Substitutions at the interface of a minibinder and a DUF1330 domain-containing protein

The surface that the binder covers is mostly helical and mixes two kinds of chemistry. Nonpolar side chains, among them leucine, valine, alanine and tryptophan, form its greasy part, while acidic residues and one arginine supply charge around them. The target is a DUF1330 domain-containing protein from Sphingobium, and the binder is a minibinder of 69 residues. Every structure and every outcome described here is computed by a structure prediction model; none is measured, and no binding experiment stands behind them.

Target sequence: MNGYLLFIFHEILDRDALVQYWLGLDAAIEGHAEEVISYGAIDRLEGTGDVEAVHLLRFPSFDAAKAWYQSDAYQALRPLVQKGARYFSAVLDGGRWTDAKDRMPHTIGRTRKAA
Starting design: SLERKLRRVPRADLRPLTPEQERLIEVIVRFAYENPDFRPAMPKRAKQILNMYGFSDREAERIVAILNS

A model of the two together, with the target as the first chain:
């Protein structure tokens, strides 16, 4: 199962810092992840909250995504993105709830208490 | 030098740029100058950022060429 690292950028706070983050990011990604979405156009449909940009990275596994986030290479850039934007980030499992119940909350999928 | 690299950007051959676009060029060129280890990987990302801020592919390619020279 692939893992993913999702960034949702809500607001640009310091454009120069964010640009520096992006310029350094390719070296941190190379050999570790594939960019699935790299700041492409957004046509907002429904919901609340602003979305300025989305960055979605794919890794060989959920654990690989978590390890990359904690890597020295990414952590060196993290101050730049924190200064540059208000954003949400998360590591996501690429599995479906019907395929891998052990990675889902017990209240979702096929996990039930025996009667 | 950084000043020499900044002067090599072909601003005179580009359409009038906004202050934001001028600042972006300075940030990109400065970052590349100050971080030579990133230079081999940067041209693709730099072009993407320039396109995002309104530069055409041709304009972005001209600017990125300075990073490699």
């Amino acid at each position: 199962m692939n893992g993913y690292l999702l960034f949702i950028f809500h607001e640009i706070l310091d454009r120069d810092a964010l640009v520096q983050y992006w310029l350094g990011l390719d070296a941190a990604i190379e050999g570790h992840a594939e960019e699935v979405i790299s700041y492409g156009a957004i046509d907002r449909l429904e919901g609340t909250g602003d979305v300025e940009a989305v960055h979605l990275l794919r890794f060989p596994s959920f654990d690989a995504a978590k390890a990359w986030y904690q890597s020295d290479a990414y952590q060196a850039l993290r101050p730049l993105v924190q200064k540059g934007a208000r954003y949400f980030s998360a590591v996501l499992d690429g599995g479906r709830w019907t395929d891998a119940k052990d990675r889902m909350p017990h209240t979702i999928g096929r996990t039930r208490k025996a009667a | 030098s950084l000043e020499r690299k900044l002067r090599r950007v072909p601003r005179a051959d580009l359409r009038p740029l906004t202050p934001e676009q001028e600042r972006l060029i300075e940030v990109i060129v400065r970052f590349a100058y100050e971080n030579p280890d990133f230079r081999p990987a940067m041209p693709k990302r730099a072009k993407q950022i320039l396109n995002m801020y309104g530069f055409s592919d041709r304009e972005a390619e001209r600017i990125v060429a300075i990073l490699n020279s």

In the starting model, helices 2 and 3 of the binder and the loop between them make the contacts. On helix 2, binder Glu20 and Arg23 form salt bridges with target Arg15 and Asp16, while Leu24, Val27, Ile28 and Phe31 lie against a strip running from target Asp16 to Gly24. Phe38, in the loop, meets target Gly24 and Ala27. On helix 3, Met42, Ile49, Met52 and Tyr53 cover target Leu23, Val19, Trp22 and Arg15 between them, and Arg45 reaches Trp22, Asp26, Glu35 and Ser38. Each candidate below is compared with the best design up to that point, called the reference.

The first candidate carries the substitution Arg45 to Met. Binding after Arg45 to Met is predicted to be far weaker, and the reference stays unchanged. In the reference, Arg45 on helix 3 lies against target Trp22 and Asp26, forms salt bridges with Asp26 and Glu35, and hydrogen-bonds to Ser38. With methionine the model no longer settles on a binding pose it trusts, so no new contacts can be read. A likely reason is that methionine has no charge to offer the two target acids.

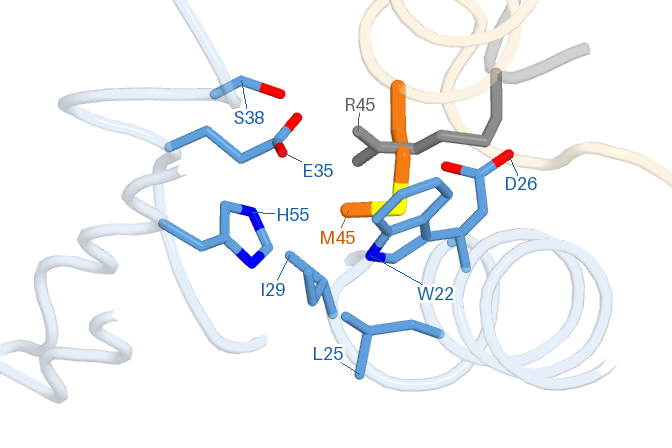
Arg45 to Met, with the old side chain in gray, the new one in orange and target residues, including Trp22, Asp26, Glu35 and Ser38, in blue. These views use one predicted model apiece and draw its polar contacts as dashes; the text goes by what most predictions agree on, which may be fewer bonds.

The next candidate tests Ile49 to Gln, also on helix 3. As a result of Ile49 to Gln, affinity is predicted to decrease, and the substitution is not kept. Ile49 sits against target Val19, Trp22 and Leu23. Glutamine keeps the first two contacts but loses Leu23, which Arg45 now touches instead. The probable cause is polarity: an amide side chain is poorly matched to a nonpolar patch.

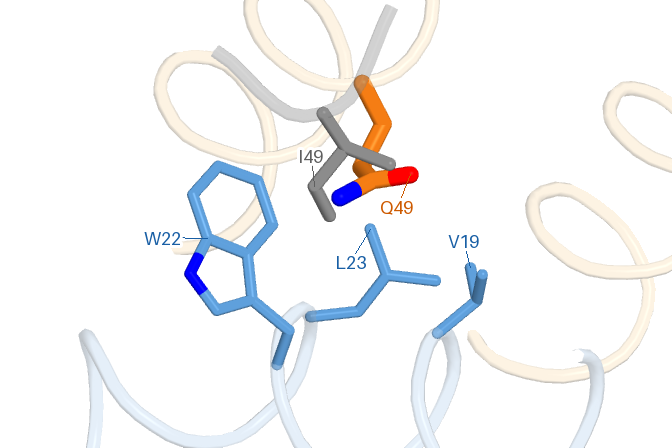
Ile49 to Gln, beside target Val19, Trp22 and Leu23.

Ala65 to Ser moves to helix 4. With Ala65 to Ser, the binder likely ranks alongside the reference, which is retained. Neither alanine nor serine has a lasting contact with the target, so a small change in polarity here has little at the interface to act upon.

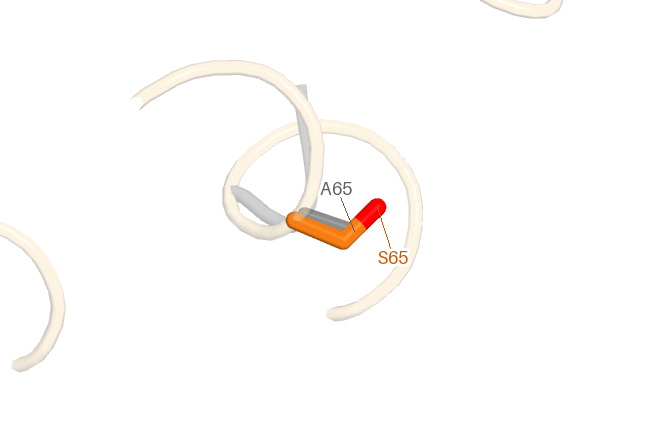
Ala65 to Ser, with the old binder laid onto the new pose and no target residue close enough to be drawn.

Val27 to Ala shortens a side chain in the middle of helix 2. Binding after Val27 to Ala is predicted to be weaker, and valine remains in the reference. Val27 rests on target Asp16 and Val19, whereas alanine makes only faint contact with Val19, Gln20 and Leu23. Neighboring contacts go too: Arg23 no longer lies along Asp16, Phe31 leaves Gln20, and Ile49 leaves Val19. A new hydrogen bond from Gln48 to target Ser38 does not offset this in the prediction. The smaller side chain probably leaves the surface less well filled.

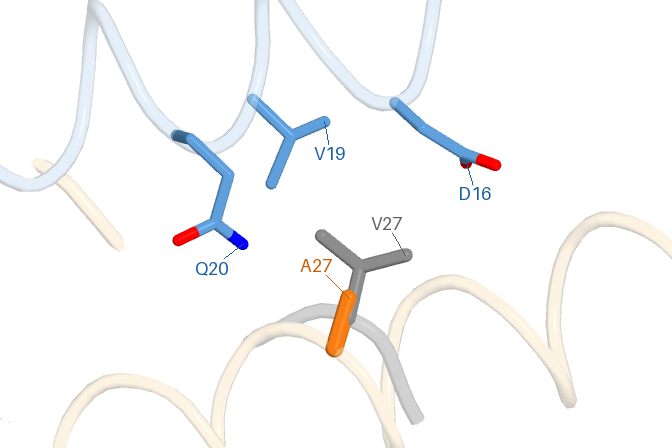
Val27 to Ala, beside target Asp16, Val19 and Gln20.

Ala41 to His enlarges a side chain near the start of helix 3. As a result of Ala41 to His, affinity is predicted to increase, and the substitution is carried forward into a new reference. Ala41 has only slight contact with target Asp26 and Glu30. Histidine rests against Ala27 and hydrogen-bonds to Glu30. The gain plausibly comes from a larger, polar side chain that can engage an acidic residue alanine cannot bond to.

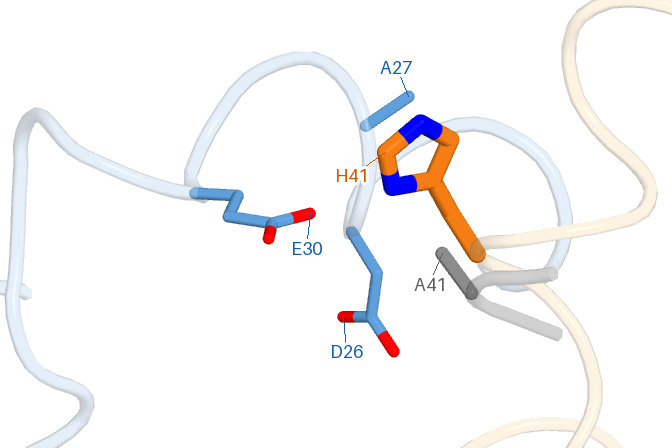
Ala41 to His, beside target Asp26, Ala27 and Glu30.

Pro40 to Ala alters the residue just before the new histidine. With Pro40 to Ala, the binder likely ranks below the reference, so proline stays. Neither residue holds a contact with the target, but Phe38, two positions earlier, loses its contact with target Leu77. Proline is the more rigid residue, so the effect may be an indirect one on the nearby loop, though the contacts alone do not establish this.

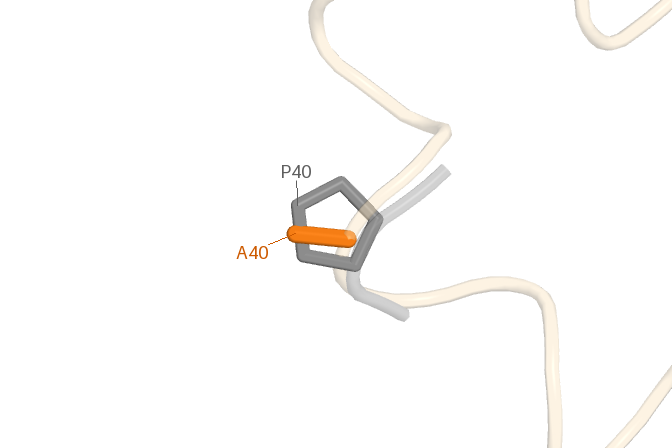
Pro40 to Ala, with no target residue close enough to be drawn.

Phe38 to Trp replaces one aromatic side chain in the loop with a larger one. Binding after Phe38 to Trp is predicted to be stronger, and tryptophan joins His41 in the reference. Phe38 touches target Gly24, Ala27 and Leu77; Trp38 keeps all three and adds Ala76. Nearby, Phe31 gains Leu80 and gives up Gly24. The greater size of tryptophan may account for the wider coverage, but this comparison does not show whether an aromatic ring is essential.

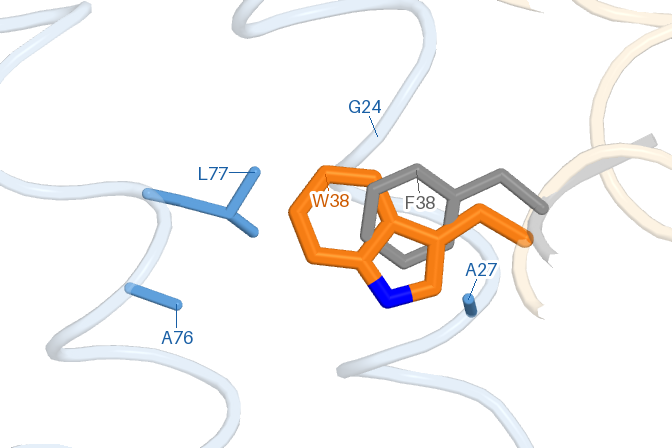
Phe38 to Trp, beside target Gly24, Ala27, Ala76 and Leu77.

His41 to Val returns to the position changed two candidates earlier. As a result of His41 to Val, affinity is predicted to decrease sharply, and histidine is kept. In the reference, His41 lies against target Asp26 and Ala27 and hydrogen-bonds to Glu30. Valine holds none of these contacts, and the surroundings loosen as well: Phe31 loses Leu80, and Trp38 loses Gly24 and Ala27. A nonpolar side chain cannot replace the hydrogen bond to the acid, which is a likely part of the loss.

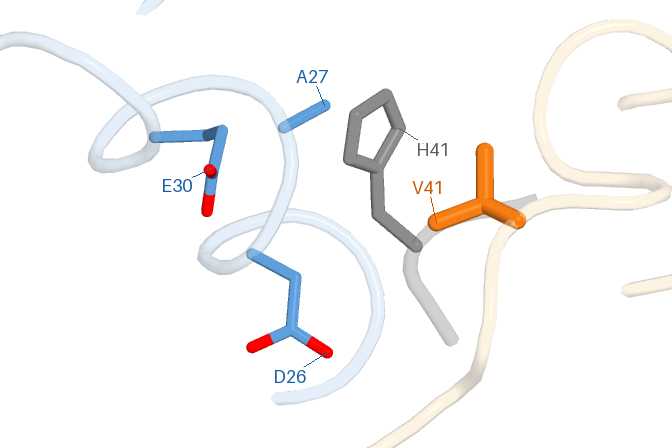
His41 to Val, beside target Asp26, Ala27 and Glu30.

Arg62 to Ile removes a positive charge from helix 4. With Arg62 to Ile, the binder likely ranks alongside the reference, and arginine is left in place. Neither side chain maintains a contact with the target. Even a large change in polarity and charge appears to matter little to the interface at this position.

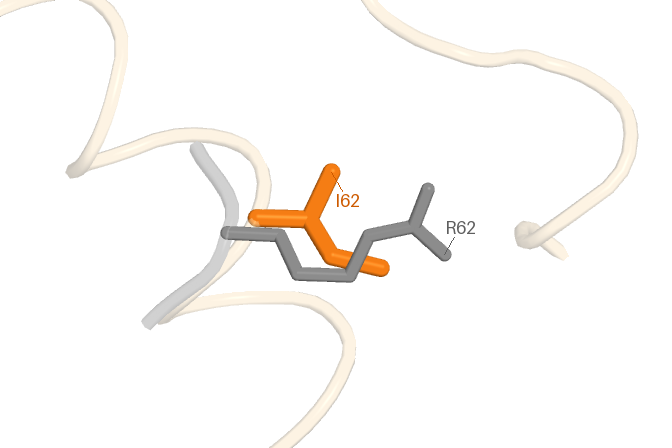
Arg62 to Ile, with no target residue close enough to be drawn.

Phe31 to Tyr adds a hydroxyl group to an aromatic residue on helix 2. Binding after Phe31 to Tyr is predicted to be weaker, and phenylalanine stays. Phe31 touches target Gln20, Leu23 and Leu80. Tyrosine keeps the first two and its side chain hydrogen-bonds to the backbone of Gly24, but it loses Leu80. Elsewhere, Ile28 leaves Leu23, while Trp38 trades Gly24 and Ala27 for Leu23. The added polar group probably suits this largely nonpolar pocket less well, and one new hydrogen bond does not compensate in the model.

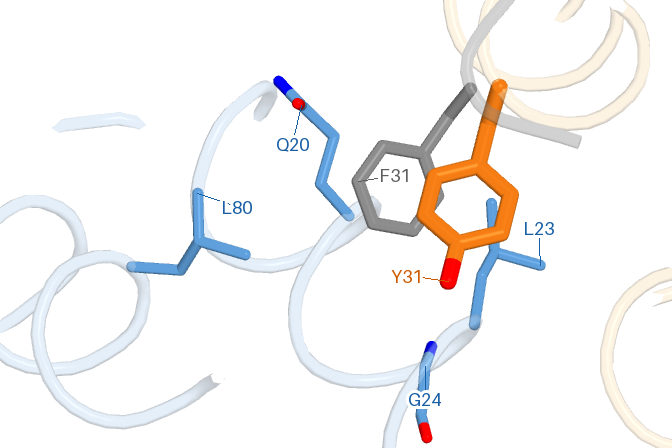
Phe31 to Tyr, beside target Gln20, Leu23, Gly24 and Leu80.

Thr18 to Ser trims a methyl group in the loop before helix 2. As a result of Thr18 to Ser, affinity is predicted to hold, and the reference is unchanged. Neither residue has a lasting contact with the target, and the two are chemically similar, so a small effect is unsurprising.

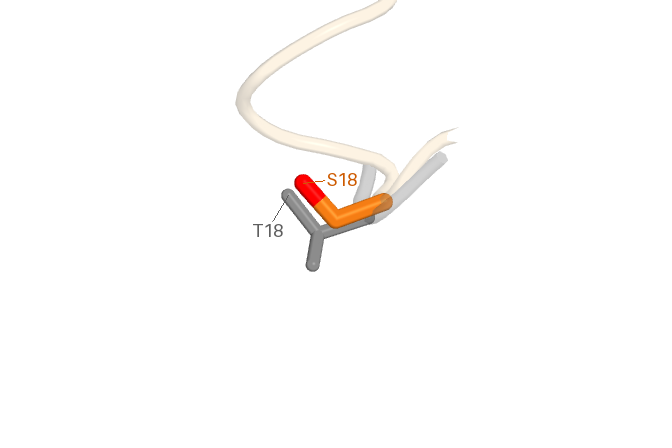
Thr18 to Ser, with no target residue close enough to be drawn.

Arg45 to Tyr revisits the arginine on helix 3, this time with an aromatic side chain. With Arg45 to Tyr, the binder likely ranks far below the reference, so arginine remains. Tyrosine touches target Asp26 and Ala27 and hydrogen-bonds to Glu30, but the salt bridges to Asp26 and Glu35 and the hydrogen bond to Ser38 are gone. The whole pose also shifts, and Trp38 moves from Gly24 and Ala27 to Leu23. The missing positive charge is a plausible cause, although the shift makes it hard to separate from the other changes.

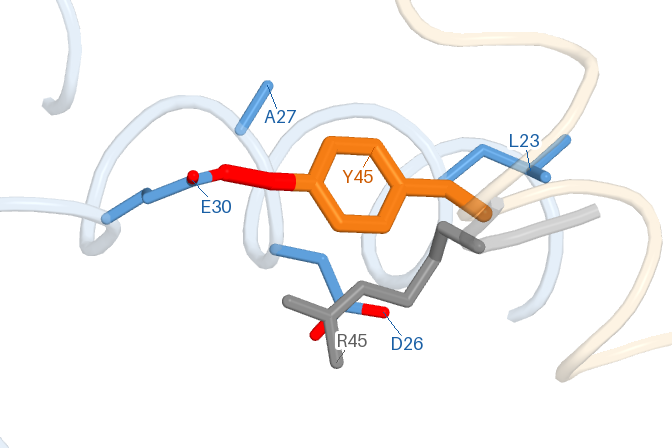
Arg45 to Tyr, with the old binder laid onto the new pose, beside target Leu23, Asp26, Ala27 and Glu30.

Trp38 to Lys exchanges the loop tryptophan for a flexible, charged side chain. Binding after Trp38 to Lys is predicted to be about the same, and tryptophan is retained. Lysine has only light contact with target Gly24 and Ala27 and loses Ala76 and Leu77, while Phe31 exchanges Leu80 for Gly24. Fewer contacts would suggest a loss, so the contacts do not explain this result.

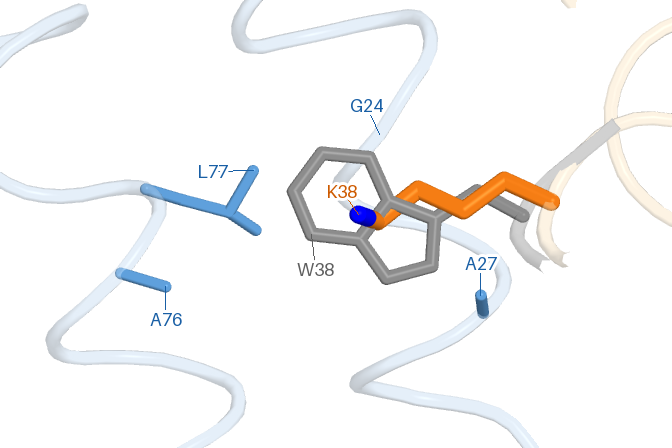
Trp38 to Lys, beside target Gly24, Ala27, Ala76 and Leu77.

Arg45 to Ser puts a small polar side chain at the arginine position. As a result of Arg45 to Ser, affinity is predicted to fall by a large margin, and arginine stays. Serine touches target Leu23 but reaches none of the partners of Arg45. Trp38 again shifts from Gly24 and Ala27 to Leu23, and Phe31 loses Leu80. Serine is polar yet uncharged and short, which fits the view that polarity alone is not enough here.

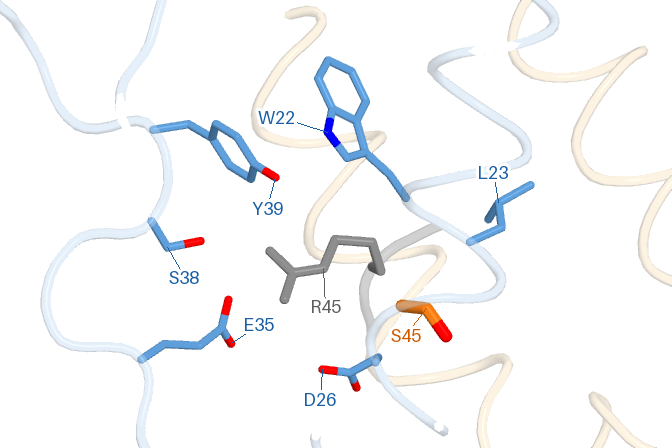
Arg45 to Ser, beside target Trp22, Leu23, Asp26, Glu35, Ser38 and Tyr39.

Met42 to Leu swaps one nonpolar side chain on helix 3 for another. With Met42 to Leu, the binder likely ranks below the reference, and methionine is kept. Both residues rest on target Leu23, so the direct contact does not account for the result. Changes appear around it: Ile28 leaves Leu23, Phe31 leaves Leu80 and Trp38 leaves Leu77, while the backbone of Glu20 gains a hydrogen bond to target Arg15, and Arg45 and Tyr53 gain contacts with Leu23 and Trp22. Which of these matters is unclear.

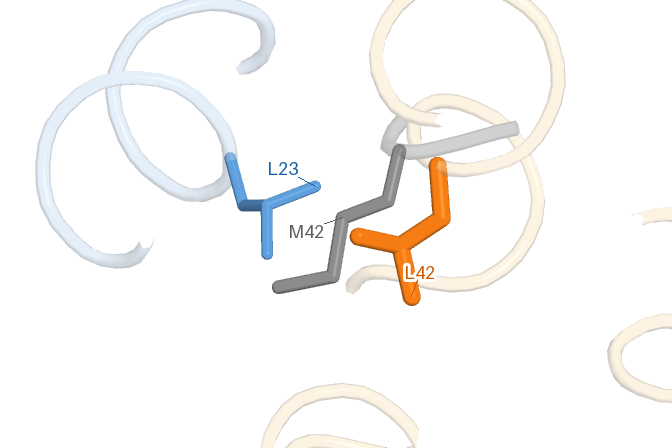
Met42 to Leu, beside target Leu23.

Arg45 to Ala cuts the arginine back to a methyl group. Binding after Arg45 to Ala is predicted to be far weaker, and the reference does not change. Alanine still touches target Asp26, but the salt bridges, the hydrogen bond to Ser38 and the contact with Trp22 disappear. His41 also loses Asp26, and Phe31 loses Leu80. Touching an acid without a charge to pair with it is probably a poor substitute for a salt bridge.

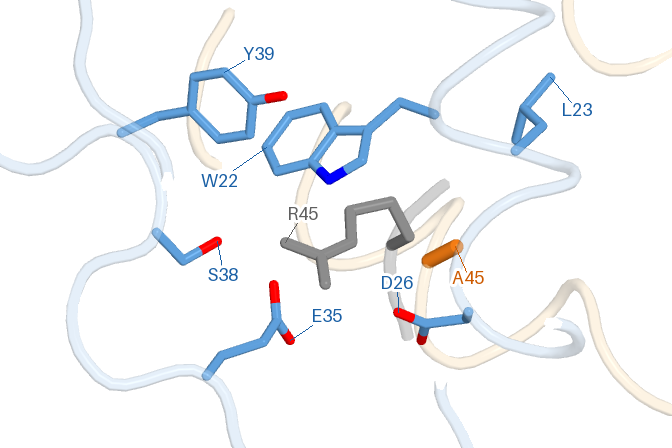
Arg45 to Ala, beside target Trp22, Leu23, Asp26, Glu35, Ser38 and Tyr39.

Met42 to Ile places a branched side chain where methionine sits. As a result of Met42 to Ile, affinity is predicted to decrease, and methionine remains. Isoleucine makes only marginal contact with target Leu23. The Glu20 backbone gains a hydrogen bond to Arg15, Leu24 gains Arg15, and Phe31 swaps Leu80 for Gly24. The weaker hold on Leu23 may contribute, but leucine keeps that contact and is also predicted to be worse, so it cannot be the whole account.

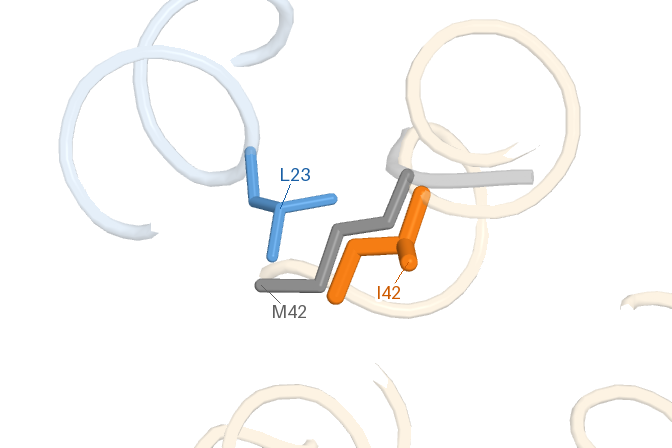
Met42 to Ile, beside target Leu23.

Tyr53 to Arg introduces a positive charge toward the end of helix 3. With Tyr53 to Arg, the binder likely ranks below the reference, and tyrosine stays. Tyr53 rests against target Arg15; the new arginine instead brings a like charge close to it. Repulsion between the two is the likely reason.

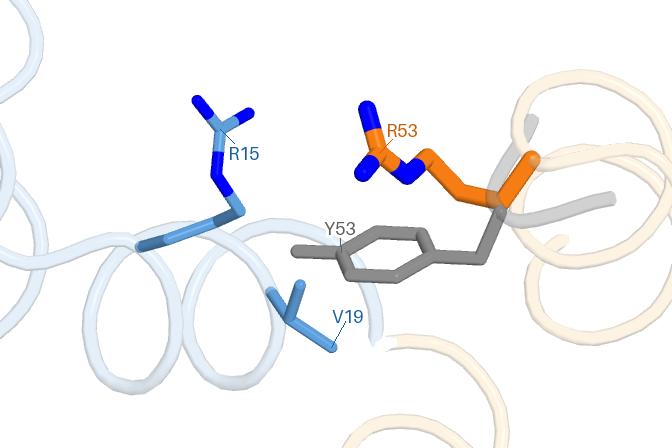
Tyr53 to Arg, beside target Arg15 and Val19.

Val27 to His returns to the middle of helix 2 with a larger, polar side chain. Binding after Val27 to His is predicted to be far weaker, and valine is retained. Histidine keeps target Val19 but loses Asp16. Phe31 gives up Gln20 and Leu80 for Gly24, while Trp38 leaves Gly24, touches Leu23 and hydrogen-bonds to Asp26. The bulk and polarity of histidine probably disturb a site that suits a compact, nonpolar residue.

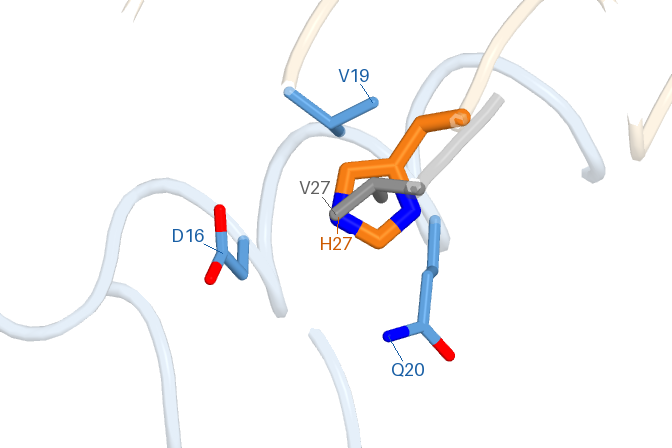
Val27 to His, beside target Asp16, Val19 and Gln20.

The best design overall is therefore the starting design with two substitutions, Ala41 to His and Phe38 to Trp. It is predicted to bind far more strongly than the start, and the model is confident of its interface.

Final design: SLERKLRRVPRADLRPLTPEQERLIEVIVRFAYENPDWRPHMPKRAKQILNMYGFSDREAERIVAILNS

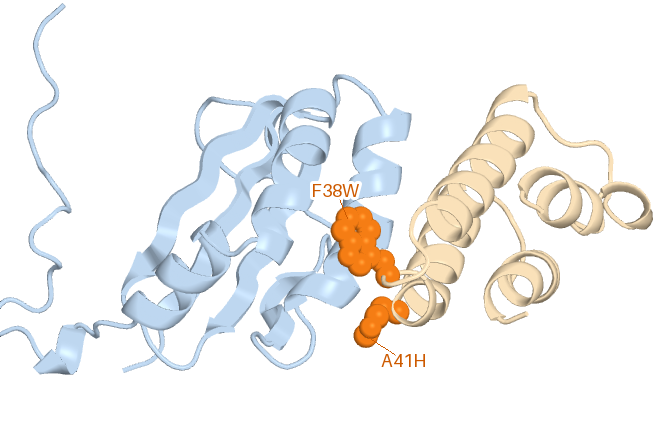
The whole final complex, with the target in pale blue, the binder in pale orange and the substituted side chains, Trp38 and His41, as orange spheres.

Taken together, the predictions favor a binder that meets this target with a nonpolar core and a few well-placed polar or charged groups. Position 45 is the most demanding: it favors arginine, which pairs with target Asp26 and Glu35, and methionine, tyrosine, serine and alanine are all predicted to be far worse. Position 41 favors histidine, which bonds to target Glu30, over either alanine or valine.

Along the greasy strip, the predictions favor valine at position 27, where both a smaller and a larger, polar residue lose ground. They also favor isoleucine over glutamine at 49, phenylalanine over tyrosine at 31, and methionine at 42, even against other nonpolar residues and for reasons the contacts leave open. Position 53 favors tyrosine, and a positive charge facing target Arg15 is best avoided there. Position 38 is less settled: tryptophan is predicted to improve on phenylalanine, yet lysine does about as well as tryptophan. Proline at 40 seems worth keeping although it does not touch the target, whereas the substitutions tried at 18, 62 and 65, also away from the target, make little predicted difference.